Interviewer: The target is an antibiotic biosynthesis monooxygenase from Peptoniphilaceae, with this sequence: MFLFNRKIFKEEDYKKALELIEELVKKSQAEKGCIVYKAFRDIDNKYGLCIYEEWDSKESLEAHQSTEHFKRIVPQISEIAYERSPLYRFEDLD

The starting antibody Fv, numbered sequentially along each chain, is: VH: EVKLVESGGGLVKPGGSLKLSCAASGFTLNKYNMSWVRQTPEKRLEWVATIYYEGDSVYSLDSVKGRFTFFRDNARNTLYLQMSSLRSEDTAMYFCSRDEDKYSMDYWGQGTLVTVSS VL: DVLMTQTPLSLPVGLGDQASISCRSSQSVENDYGNTLLEWYLQKPGQSPKLLIYKASNRVSGVPDRFSGSGSGTDFTLKISRVEAEDLGVYYCFQIVTIRYTFGGGTKLEIK

Designer: All structures and binding outcomes here are computed from modelled interfaces, and none is measured.

Interviewer: The first trial is heavy-chain E100D, in CDR-H3. What happens?

Designer: It is predicted to be harmless, with no real gain, so the working design stays as it is. Heavy-chain Glu100 hydrogen-bonds to target Lys71 through the backbone, and aspartate does the same. Shortening the side chain while keeping its charge seems to matter little for such a bond.

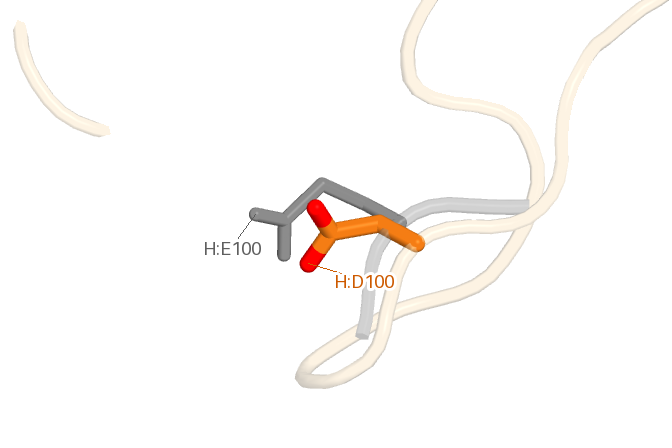
Heavy-chain E100D, with no target residue near enough to draw; close-ups show the old side chain in gray, the new one in orange and target residues in blue. The close-ups each come from a single predicted structure, whose polar contacts are dashed; the text follows the consensus of the predictions, so the two can differ.

Interviewer: What about heavy-chain Y52R, in CDR-H2?

Designer: Predicted affinity decreases sharply, and the edit is dropped. Heavy-chain Tyr52 rests against target Arg72, whereas the arginine variant cannot be placed reliably on the target. An aromatic ring makes a good partner for an arginine side chain, so the edit probably trades that pairing for repulsion between positive charges.

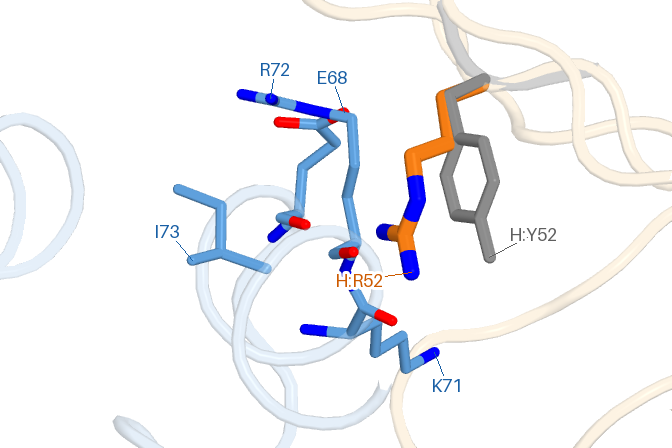
Heavy-chain Y52R laid onto the earlier design's pose, with target Glu68, Lys71, Arg72 and Ile73.

Interviewer: How does light-chain R100S, in CDR-L3, compare?

Designer: It ranks lower, so the arginine stays. Light-chain Arg100 forms a salt bridge with Glu79 on a target helix, and with serine the binding arrangement becomes uncertain. Serine is short and neutral, and presumably lacks both the reach and the charge for that pairing.

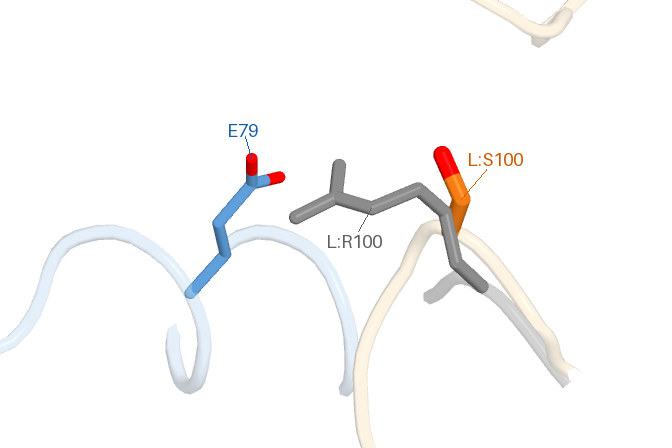
Light-chain R100S, with target Glu79.

Interviewer: And light-chain D32T, in CDR-L1?

Designer: That variant is expected to be a much weaker binder and is set aside. Light-chain Asp32 makes a salt bridge to Lys7 on a target strand. Threonine leaves no dependable model of the complex, and the likeliest cause is the loss of the negative charge facing that lysine.

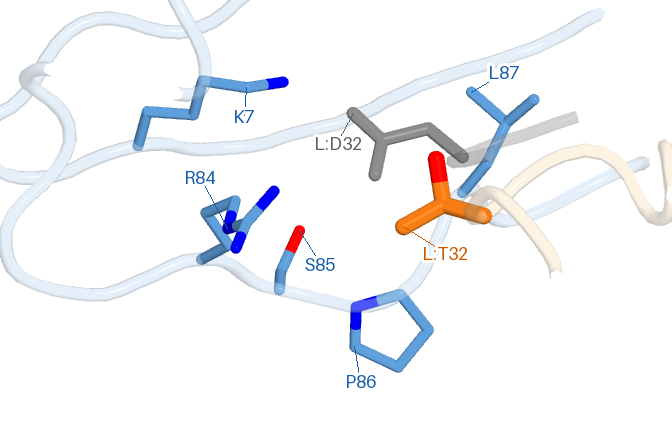
Light-chain D32T laid onto the earlier design's pose, with target Lys7, Arg84, Ser85, Pro86 and Leu87.

Interviewer: What does heavy-chain Y103L do in CDR-H3?

Designer: It is predicted to be harmful, so tyrosine remains. Heavy-chain Tyr103 only grazes target Lys71, yet the leucine variant has no well-defined placement. So faint a contact does not explain the result, though the ring may help support the loop.

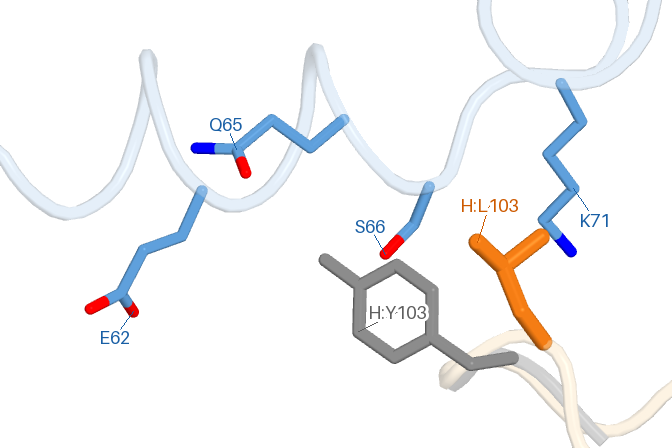
Heavy-chain Y103L, with target Glu62, Gln65, Ser66 and Lys71.

Interviewer: Returning to CDR-L1, how does light-chain D32E fare?

Designer: Predicted affinity is essentially unchanged, and the working design keeps aspartate. Glutamate preserves the salt bridge to target Lys7 despite being a carbon longer. Together with the threonine trial, this suggests that the charge matters more here than the exact length.

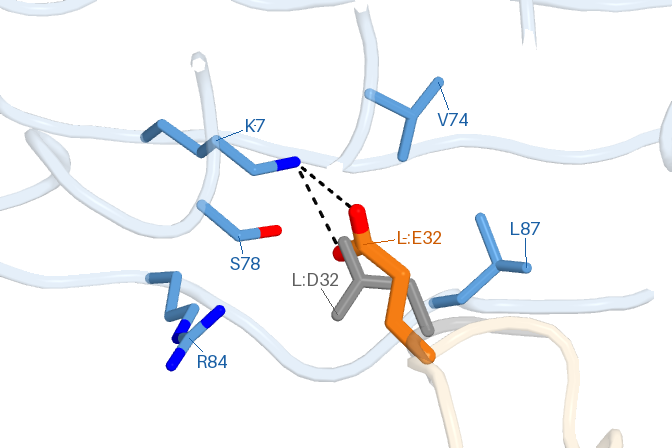
Light-chain D32E, with target Lys7, Val74, Ser78, Arg84 and Leu87.

Interviewer: Next door is light-chain N31L. What is the result?

Designer: It is strongly disfavored by the calculation and is discarded. Light-chain Asn31 hydrogen-bonds to target Gln65, while the leucine variant finds no convincing fit. Leucine is similar in shape, but its side chain can neither donate nor accept a hydrogen bond, so the missing amide is a plausible cause.

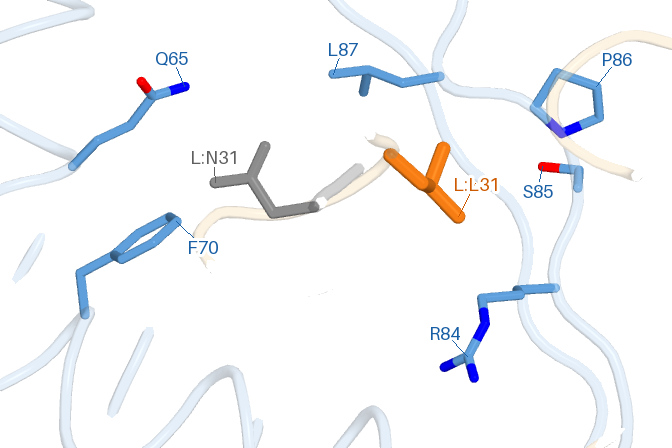
Light-chain N31L, with target Gln65, Phe70, Arg84, Ser85, Pro86 and Leu87.

Interviewer: What comes of heavy-chain Y53K, in CDR-H2?

Designer: It ranks about level with the working design, which keeps its tyrosine. Both the ring and the lysine lie against target Glu68. A positive charge beside a glutamate might seem attractive, but no salt bridge appears, and the lysine apparently just supplies a comparable contact surface.

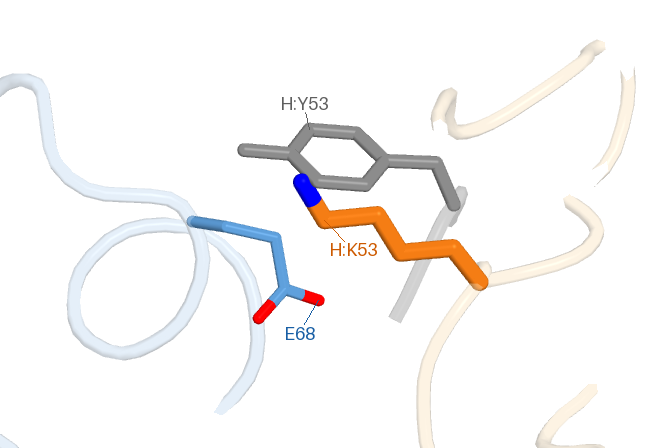
Heavy-chain Y53K, with target Glu68.

Interviewer: How about heavy-chain N33I, in CDR-H1?

Designer: Predicted affinity increases greatly, and this becomes the working design. Heavy-chain Asn33 hardly reaches target Glu68 and Lys71, whereas isoleucine nestles against both. Heavy-chain Tyr53 and Glu54 also gain backbone hydrogen bonds to target Glu68.

Charged side chains have hydrocarbon stems that a nonpolar neighbour can cover. Isoleucine may exploit those stems while helping the adjacent CDR-H2 loop settle against the helix.

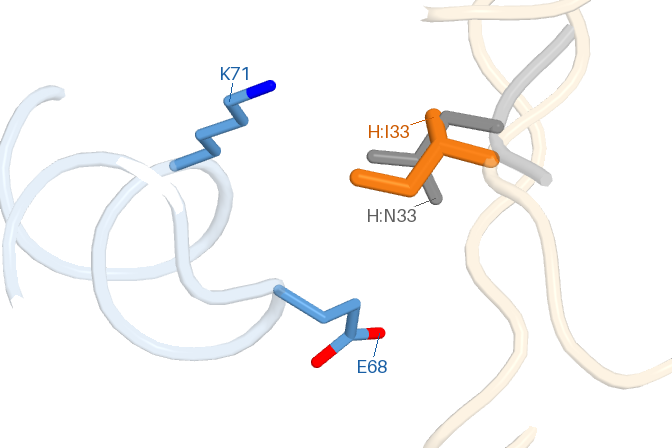
Heavy-chain N33I, with target Glu68 and Lys71.

Interviewer: On that background, what does light-chain Y101H do in CDR-L3?

Designer: It is predicted to be helpful and joins the working design. Neither tyrosine nor histidine holds a lasting contact with the target here, and a salt bridge between heavy-chain Asp99 and target Lys71 is actually lost. The contacts leave the gain unexplained; an indirect effect on the loops is only a guess.

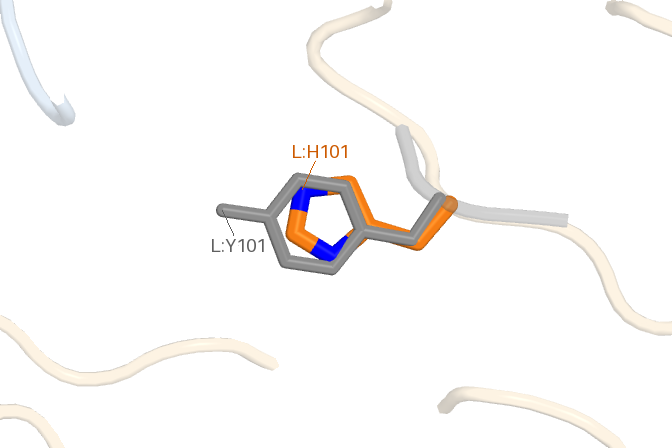
Light-chain Y101H, with no target residue near enough to draw.

Interviewer: What follows from heavy-chain I33Y, back in CDR-H1?

Designer: The variant ranks far lower, and isoleucine is retained. In place of the fit against target Glu68 and Lys71, tyrosine gives a complex that cannot be modelled with confidence. With asparagine making little contact and tyrosine probably too bulky, the position seems to suit a medium-sized nonpolar side chain.

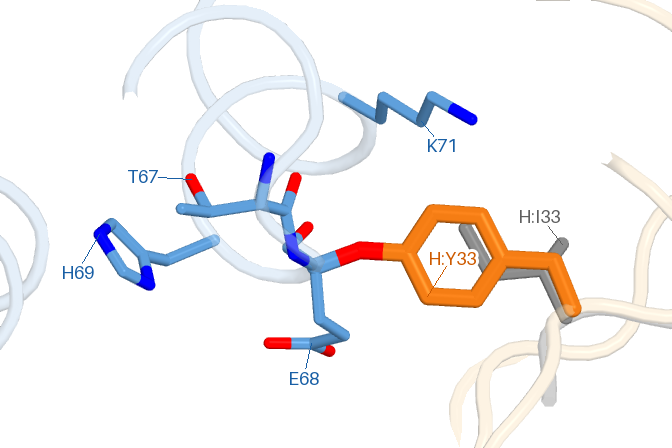
Heavy-chain I33Y, with target Thr67, Glu68, His69 and Lys71.

Interviewer: And heavy-chain E54Y, in CDR-H2?

Designer: A weaker binder is expected, so the edit is not kept. In the working design, heavy-chain Glu54 touches target Lys27 and Glu68, forms a salt bridge with Lys27, and makes backbone hydrogen bonds to Glu68 and Arg72. It also sits near the like charge of Glu68.

Tyrosine removes that repulsion and still touches both residues, but loses the salt bridge and the bond to target Arg72. Those losses appear to outweigh the relief.

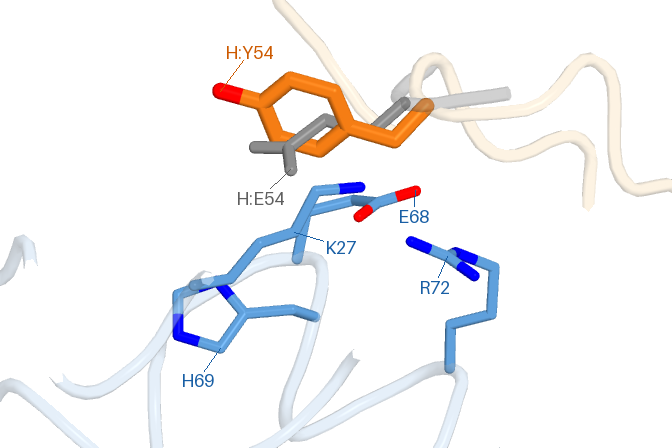
Heavy-chain E54Y, with target Lys27, Glu68, His69 and Arg72.

Interviewer: Further along that loop, how does heavy-chain S57V do?

Designer: The calculation disfavors it, and serine stays. Both side chains lean on target Arg72, but with valine the backbone hydrogen bond between heavy-chain Glu54 and that arginine disappears. The branched side chain may nudge the loop or the arginine out of position.

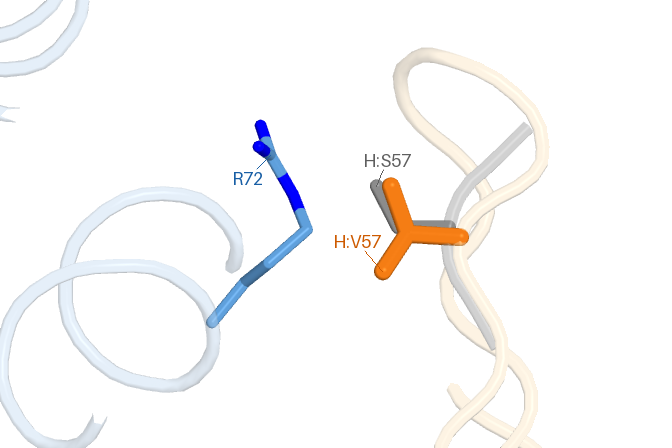
Heavy-chain S57V, with target Arg72.

Interviewer: What is the outcome of heavy-chain E54N?

Designer: Predicted affinity decreases, so glutamate remains. Asparagine keeps the backbone hydrogen bonds to target Glu68 and Arg72 and still touches Glu68, but loses its hold on Lys27. Heavy-chain Asp99 regains its salt bridge to target Lys71, which is not enough to compensate. Both neutral replacements at this position give up the salt bridge to target Lys27, which points to the value of the negative charge.

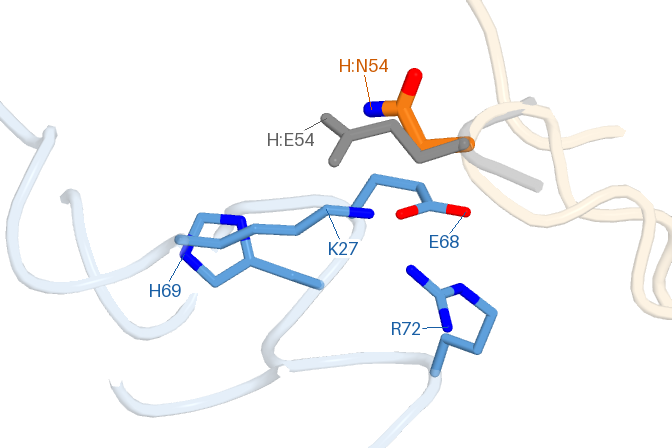
Heavy-chain E54N, with target Lys27, Glu68, His69 and Arg72.

Interviewer: What about heavy-chain G55D, also in CDR-H2?

Designer: It is favored by the calculation and enters the working design. Heavy-chain Gly55 has no persistent target contact, whereas aspartate lies against target Arg72 and forms a salt bridge with it, despite the like charges of target Glu23 and Glu68 nearby.

The surroundings shift too. Heavy-chain Glu54 gains a hydrogen bond to target His69 and loses its backbone bond to Arg72. Light-chain Ile99 gains contact with target Arg72 and leaves Pro75, and heavy-chain Tyr52 loses contact with target Lys71. The new salt bridge plausibly tips the balance, though these rearrangements may contribute.

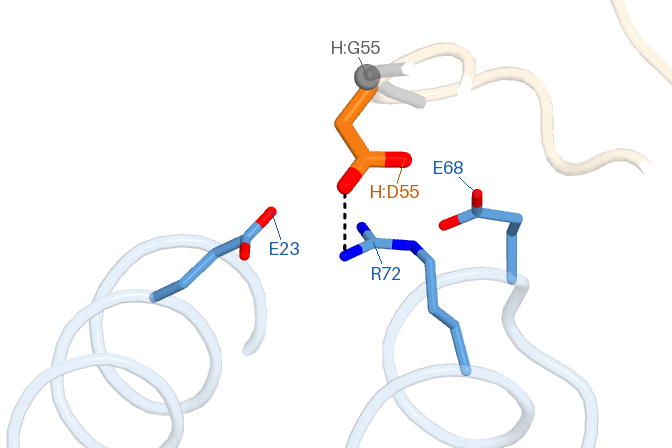
Heavy-chain G55D, with target Glu23, Glu68 and Arg72.

Interviewer: Which design ranks highest overall?

Designer: The one carrying heavy-chain N33I and G55D with light-chain Y101H. It is expected to be a much stronger binder than the start, and its interface is modelled with confidence. Its sequence is: VH: EVKLVESGGGLVKPGGSLKLSCAASGFTLNKYIMSWVRQTPEKRLEWVATIYYEDDSVYSLDSVKGRFTFFRDNARNTLYLQMSSLRSEDTAMYFCSRDEDKYSMDYWGQGTLVTVSS VL: DVLMTQTPLSLPVGLGDQASISCRSSQSVENDYGNTLLEWYLQKPGQSPKLLIYKASNRVSGVPDRFSGSGSGTDFTLKISRVEAEDLGVYYCFQIVTIRHTFGGGTKLEIK

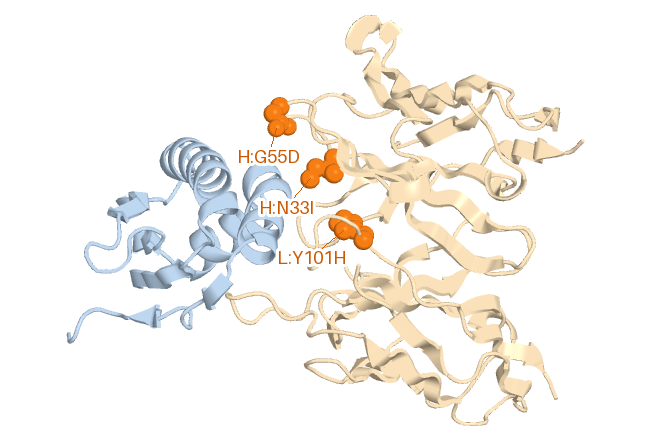
The whole final complex, with the target in pale blue, the binder in pale orange and the side chains that differ from the start as orange spheres.

Interviewer: So what does this target want from a binder?

Designer: The predictions favor a close fit around target Glu68, Lys71 and Arg72. That means a medium-sized nonpolar residue at heavy-chain 33, an aromatic ring at 52, and acids at 54 and 55 that pair with target Lys27 and Arg72. Serine is preferred to valine at heavy-chain 57, and tyrosine to leucine at 103. Heavy-chain 53 and 100, which hydrogen-bond through the backbone, tolerate the replacements tried.

On the light chain, they favor an acid at 32 for target Lys7 and Arg84, and arginine at 100 for target Glu79. Asparagine at light-chain 31 and histidine at 101 are also preferred, although neither shows a steady contact in the final model. Light-chain Tyr33 lies against target Leu61, Gln65, Phe70 and Leu87 and hydrogen-bonds to target Glu53, but no trial tests its importance.

The calculations argue against neutralizing those charged partners, putting a bulky ring at heavy-chain 33, or facing target Arg72 with another arginine at heavy-chain 52.